# Substitutions in a minibinder against a LuxR family regulator

The target was a LuxR family two-component transcriptional regulator from Chitinophagaceae.

Target sequence: MTQIALVDDHVLLRNGLASLVNSFSGYKVLFEANSGKHMIELLDPNNLPDVVLLDITMPDMNGYETALWLTTHYPQIKILALTMLNDERSIIRMFKNGAKGYLLKDSKPQELKAALDGIVSKGVYLNKLMCDNIMHTMKTSPEEDADIQKFTELTDQEKEFLGWACTDKSYHEIAELMGTSLRNVDATRDHLFQKLQTATRVGLALFAIKHDIARL

Starting binder sequence: SPNNILLMTIDEMAAALDPGDPPARQLKVLIFLIYDRMNKEKDEDKKARYEKNFIRGLIQYYDMQ

Here is the predicted structure of the unmutated complex.
Amino acid sequence: MTQIALVDDHVLLRNGLASLVNSFSGYKVLFEANSGKHMIELLDPNNLPDVVLLDITMPDMNGYETALWLTTHYPQIKILALTMLNDERSIIRMFKNGAKGYLLKDSKPQELKAALDGIVSKGVYLNKLMCDNIMHTMKTSPEEDADIQKFTELTDQEKEFLGWACTDKSYHEIAELMGTSLRNVDATRDHLFQKLQTATRVGLALFAIKHDIARL
Amino acid sequence: SPNNILLMTIDEMAAALDPGDPPARQLKVLIFLIYDRMNKEKDEDKKARYEKNFIRGLIQYYDMQ
Repeated sequence: MTQIALVDDHVLLRNGLASLVNSFSGYKVLFEANSGKHMIELLDPNNLPDVVLLDITMPDMNGYETALWLTTHYPQIKILALTMLNDERSIIRMFKNGAKGYLLKDSKPQELKAALDGIVSKGVYLNKLMCDNIMHTMKTSPEEDADIQKFTELTDQEKEFLGWACTDKSYHEIAELMGTSLRNVDATRDHLFQKLQTATRVGLALFAIKHDIARL
Repeated sequence: SPNNILLMTIDEMAAALDPGDPPARQLKVLIFLIYDRMNKEKDEDKKARYEKNFIRGLIQYYDMQ
């Protein structure tokens, strides 16, 4: 039975969340607090929650301060932020203060359950749309965009090969180090020649160094 | 594993962000690579590791701003 604490100053919403969480198989609400300070008063070192559902906007001790306090005193307690705030600064600040997941309060019940399951089993929960929005707000230069596009099109095998291409290793030695055949190394090289529009191993190495796959 | 940094996975590079942190531009590119990998990863344990590194990278990047 996974024990959940709810920390939110909005009584009707918090009570609805408590009913919802108690309806999930394997979950139980341990306590409800109306503030970070109230949560501290209710915490029992001999019976701690596994996860705290934590609102950000609260009087006196806000969610950022509460998350930092929890992380400092009880780092084993997982924190799921549940809030109306959707800007990247609010999200990143909660993560900086120890949150392991972030949801908007208008999320569907099945998403709340998925977030709790992810935090309990994996120690993290990220919503794809939220991550997409954060990345969209990060400004990139045309050079950064080109680098990102070329790197995201490379497989792990291609990146590993590029890393070795910057060294003094022969293609036969690279095959041994990568645990593959020389034929596969030759094929990977030839595919990269086409993909990166170069015809020499030096050209592959320069691409790898320019894009921080390798360092001199 | 050799001392050659060319063998580091994106996971390993992100896990070492605090010591000798890369310039902000390199960190931004790394965050985009981690983001791409976590969205493509089918293994839930590997995906979670990418997600944790994504969070660490974002925190560090925004601290530089």

None of these binders was made or assayed, and all structures and binding effects are predictions.

Round 1. The substitution F32H altered a residue in binder helix 2 that lay against target M135, M138, T140 and I148. It was computed to be neutral, and the starting design remained the incumbent. In a shifted pose, histidine kept these contacts except T140, suggesting that a smaller, more polar ring could cover much the same surface.

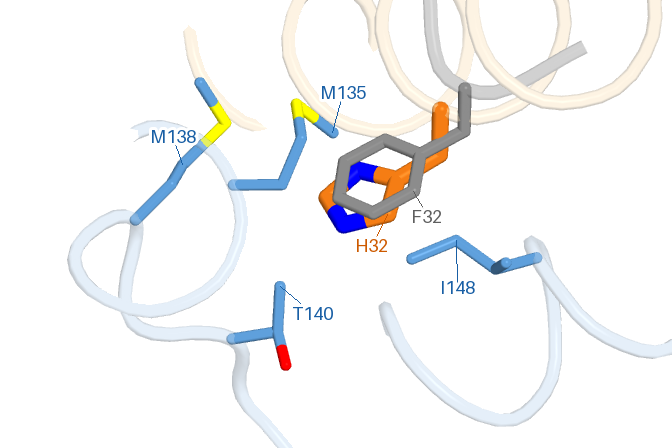
F32H is shown with the old side chain in gray, the new one in orange, and target M135, M138, T140 and I148 in blue. The close-ups each come from a single predicted structure, whose polar contacts are dashed; the text follows the consensus of the predictions, so the two can differ.

Round 2. L33F+I59V changed a helix 2 leucine that touched target F151 and a helix 3 isoleucine that touched target F95 and K96. The pair came out level in the prediction and was dropped. The binder moved but retained those contacts, and F33 also reached target K159, apparently to little net effect.

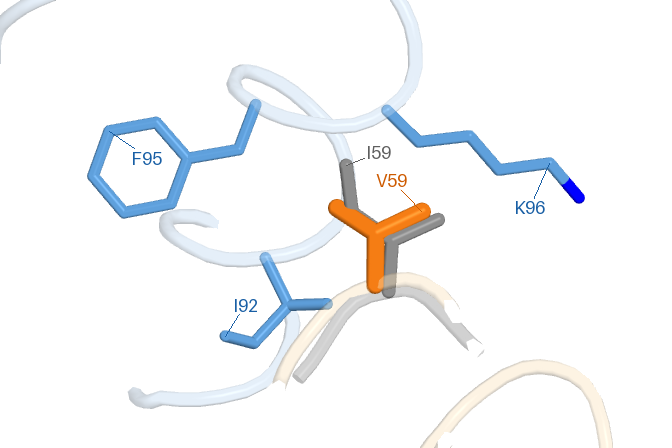
I59V is shown beside target I92, F95 and K96.

Round 3. E51L replaced a helix 3 glutamate that rested on target V124 and L126. The substitution was computed to be favorable, and this design became the incumbent. Leucine kept both neighbors and added target Y125, while binder F54 and I55 lost contact with L126 as the pose adjusted. Removing a charge from this largely nonpolar loop surface probably helped, since shielding a carboxylate from water is costly.

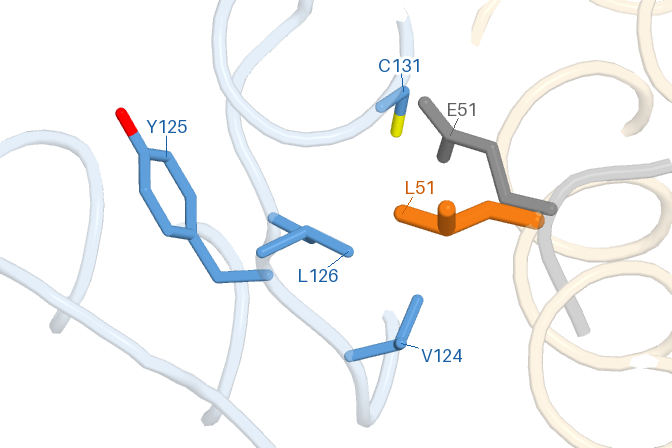
E51L is shown with target V124, Y125, L126 and C131.

Round 4. L6V shortened a residue in the binder's N-terminal loop that contacted target F151, K159 and I213 in the incumbent. The prediction showed no appreciable change, so leucine stayed. Valine reached F151 and K159 but not I213. Elsewhere, binder F32 gained target T152 and binder K28 lost its salt bridge to target E144, changes that may have offset one another.

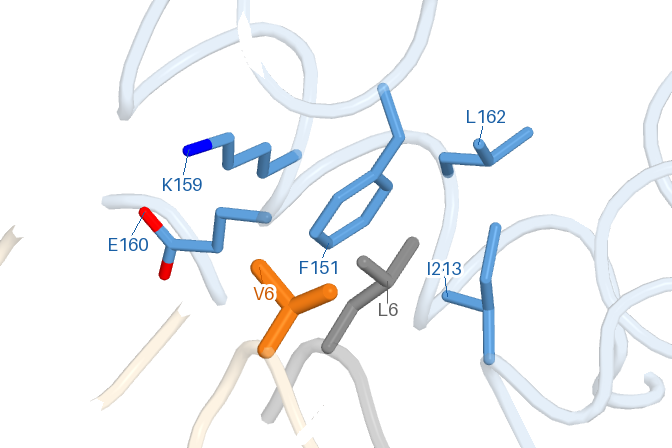
L6V is shown among target F151, K159, E160, L162 and I213.

Round 5. L6V+D36T combined the same loop substitution with replacement of a helix 2 aspartate that touched target T152. This variant came out even with the incumbent in the prediction and was set aside. Neither new residue held a consistent target contact in the altered pose, which suggested that the original contacts were dispensable.

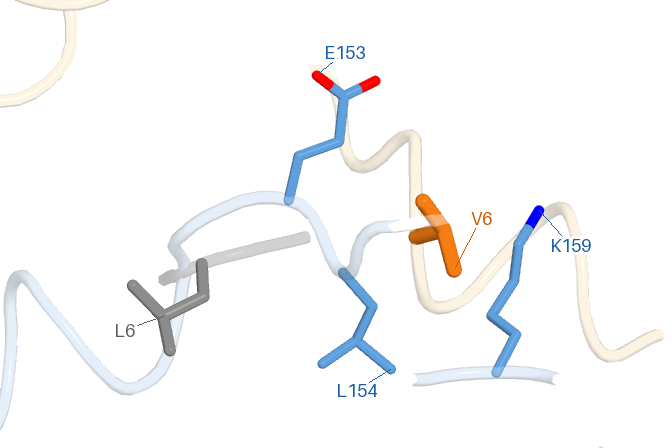
L6V is shown near target E153, L154 and K159, with the old binder overlaid on the new pose.

Round 6. N4S+F54W changed a loop asparagine that grazed target I213, A214 and R215, and a helix 3 phenylalanine that met target C131 and M135. The computed effect was negligible, and neither was kept. Serine had no stable partner, while tryptophan added target I134. The accompanying movement separated binder L51 from target Y125, possibly cancelling any gain.

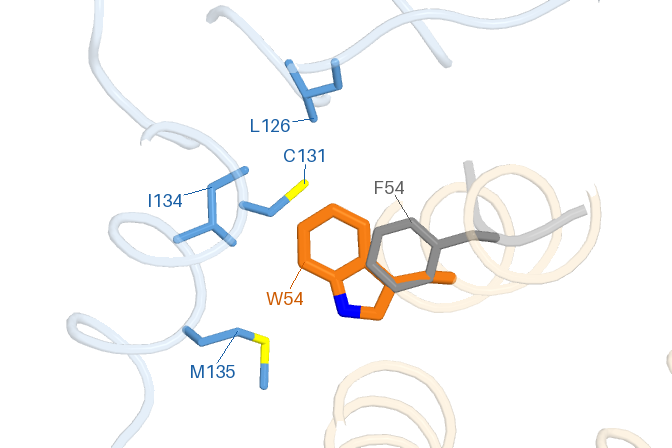
F54W is shown with target L126, C131, I134 and M135.

Round 7. L51Q replaced the leucine lying across target V124, Y125 and L126. It came out neither ahead nor behind in the prediction, and L51 was retained. The pose changed, leaving glutamine in contact with V124 alone. That an uncharged polar residue did about as well suggested that the gain in round 3 owed more to losing the charge than to added packing.

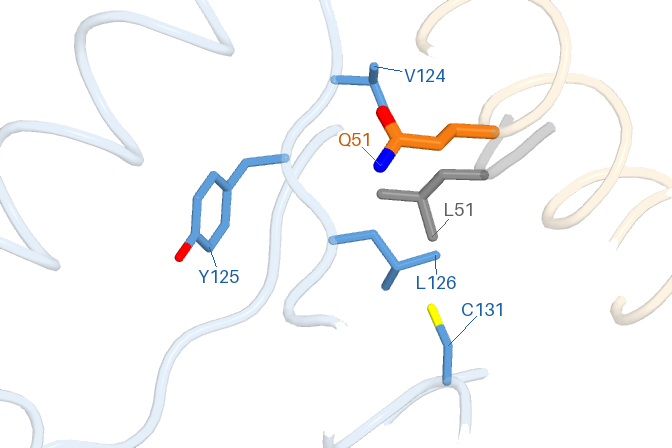
L51Q is shown beside target V124, Y125, L126 and C131.

Round 8. F32M put a flexible side chain in place of the ring covering target M135, M138, T140 and I148. It was computed to make little difference, and the incumbent stood. In the shifted complex, methionine touched only M135, and the hydrogen bond from binder K28 moved from the backbone of target K139 to that of M138. The contacts did not explain why so much lost packing was tolerated.

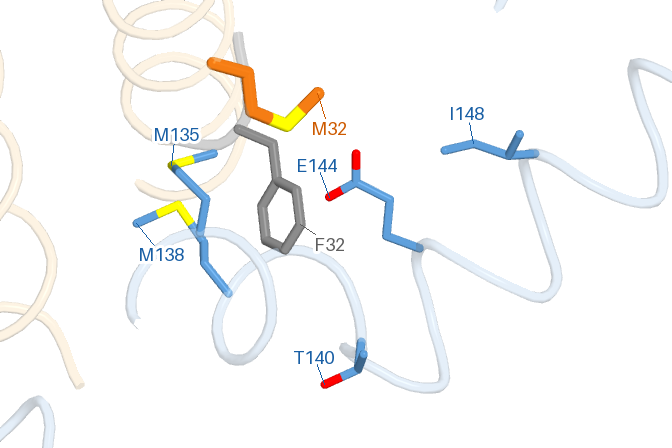
F32M is shown among target M135, M138, T140, E144 and I148.

Round 9. E44F replaced a helix 3 glutamate that only brushed target K122. The prediction was essentially unchanged, and the substitution was not adopted. Although the binder moved, phenylalanine made the same marginal contact, so the position was probably too peripheral for a ring to bury useful surface.

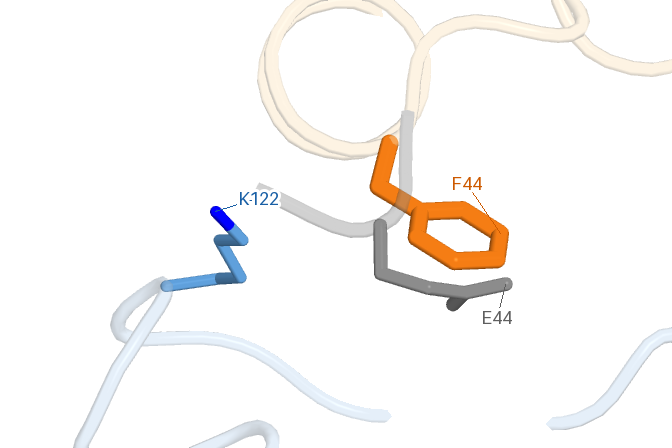
E44F is shown near target K122.

Round 10. K40L+I59F altered a helix 2 lysine in faint contact with target T152 and the isoleucine resting on target F95 and K96. The pair came out far behind in the prediction and was rejected. L40 had no lasting target contact, while F59 kept the same neighbors in a displaced pose. Binder F32 lost target I148, and binder K52 lost target G123. The bulky ring may have pushed the binder out of register, whereas the smaller valine had been tolerated in round 2, but an effect of K40L could not be excluded.

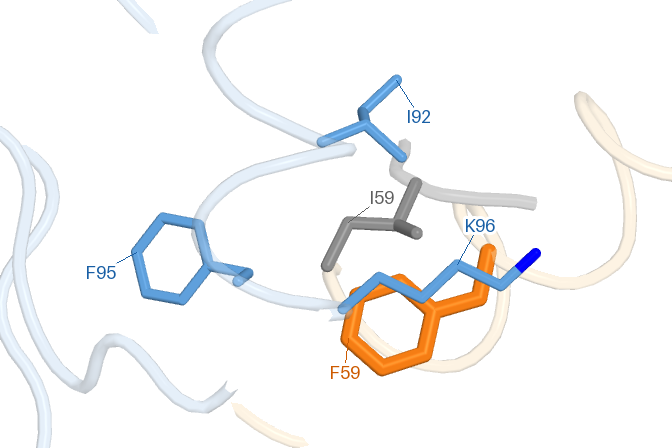
I59F is shown with target I92, F95 and K96.

Round 11. N4Q lengthened the loop residue at the fringe of target I213, A214 and R215. The computed result matched the incumbent, which was kept. The pose shifted and glutamine found no regular partner, as with serine earlier, implying that this side chain contributed little.

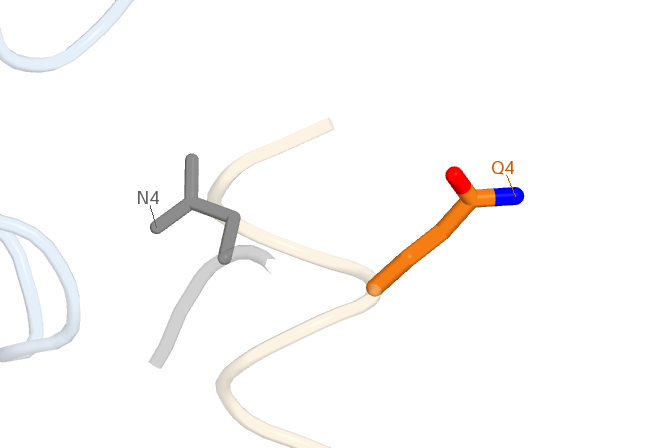
N4Q is shown with the old binder overlaid on the new pose and no target residue close enough to draw.

Round 12. I10Q+L33V changed a helix 1 isoleucine without stable target contact and a helix 2 leucine that, in the incumbent, only skimmed target K159. The variant came out ahead in the prediction and became the incumbent, with E51L carried along. Q10 likewise had no stable target partner, but V33 settled against target F151. Binder I5 also reached F151, binder V29 met target D147, and binder Y62 formed a hydrogen bond to target T137. The compact valine may have allowed closer seating around F151, although neither substitution was tried alone and Q10 could have acted through the binder's fold.

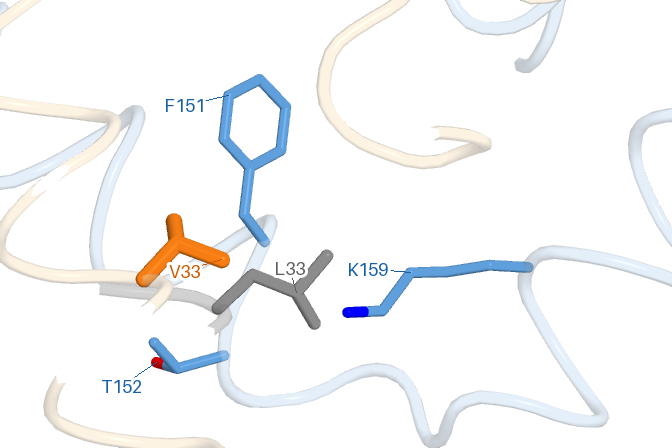
L33V is shown beside target F151, T152 and K159.

Round 13. Q26R replaced a helix 2 glutamine that made no persistent contact with the target. It was computed to be neutral and was not carried forward. Arginine lay against target K210 and hydrogen-bonded to its backbone, but the binder shifted and its I5 left target F151. The new interaction may simply have been traded for an existing one.

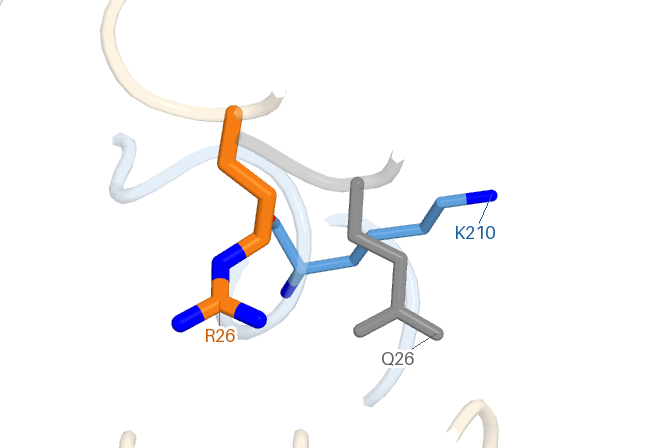
Q26R is shown near target K210, with the old binder overlaid on the new pose.

Round 14. L7D introduced a charge at a loop position where leucine contacted target K159, G163 and I213. The two designs came out about equal in the prediction, so leucine remained. Aspartate did not engage the target in the new pose, and binder I5 again lost target F151. The loop's packing therefore appeared to matter little.

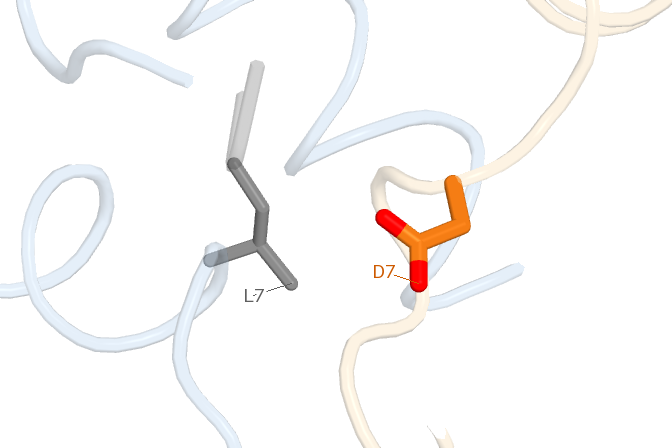
L7D is shown with the old binder overlaid on the new pose and no target residue within drawing distance.

Round 15. L6A+V29L changed the loop leucine touching target F151, K159 and I213, and a helix 2 valine touching target E144, D147, I148 and F151. No clear advantage or penalty was computed, and the incumbent was retained. A6 lost its hold on the target, while L29 kept all its neighbors except E144. Position 6 again seemed dispensable, and position 29 appeared to accept a somewhat larger aliphatic residue.

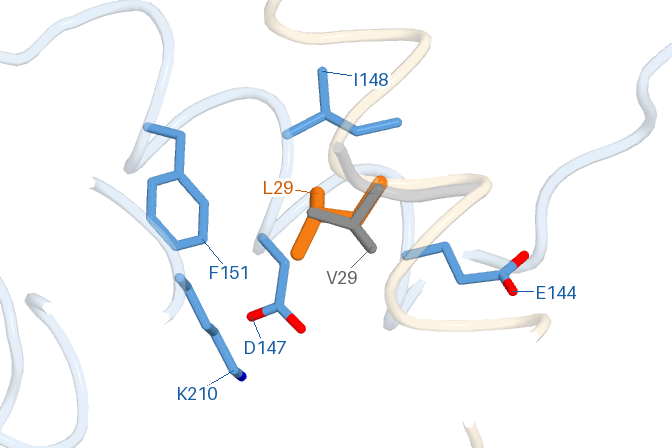
V29L is shown among target E144, D147, I148, F151 and K210.

The best design overall carried I10Q+L33V+E51L. It came out ahead of the starting design in the prediction, and its interface was modelled with confidence.

Final binder sequence: SPNNILLMTQDEMAAALDPGDPPARQLKVLIFVIYDRMNKEKDEDKKARYLKNFIRGLIQYYDMQ

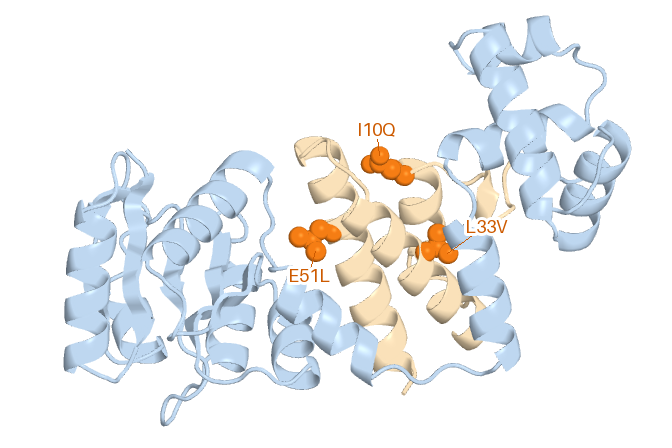
The final complex is shown with the target in pale blue, the binder in pale orange, and side chains that differ from the start as orange spheres.

In the model, binder helices 2 and 3 carried a largely hydrophobic interface. On helix 2, V29, I31, F32 and V33 covered target M135, M138, I148 and F151. On helix 3, L51 covered target V124 to L126, F54 met target C131 and M135, and I55, L58, I59 and Y62 spanned the surface around target I92 and F95. Binder R25, K28, D45 and D63 formed salt bridges with target D147, E144, K122 and K96, respectively, and binder Y35 and Y62 hydrogen-bonded to target D132 and T137. These polar residues were never varied, so their individual importance remained unknown.

The predictions favored an uncharged residue at binder position 51, either leucine or glutamine, and a compact valine at 33 together with glutamine at 10. They allowed phenylalanine, histidine or methionine at 32 and, within paired substitutions, leucine at 29, tryptophan at 54 and valine at 59. Changes in the N-terminal loop or at peripheral positions 26 and 44 brought no predicted benefit, even when a contact was added. The combination to avoid was K40L+I59F, so the predictions favored keeping lysine at 40 with a modestly sized aliphatic residue at 59, facing target F95 and K96.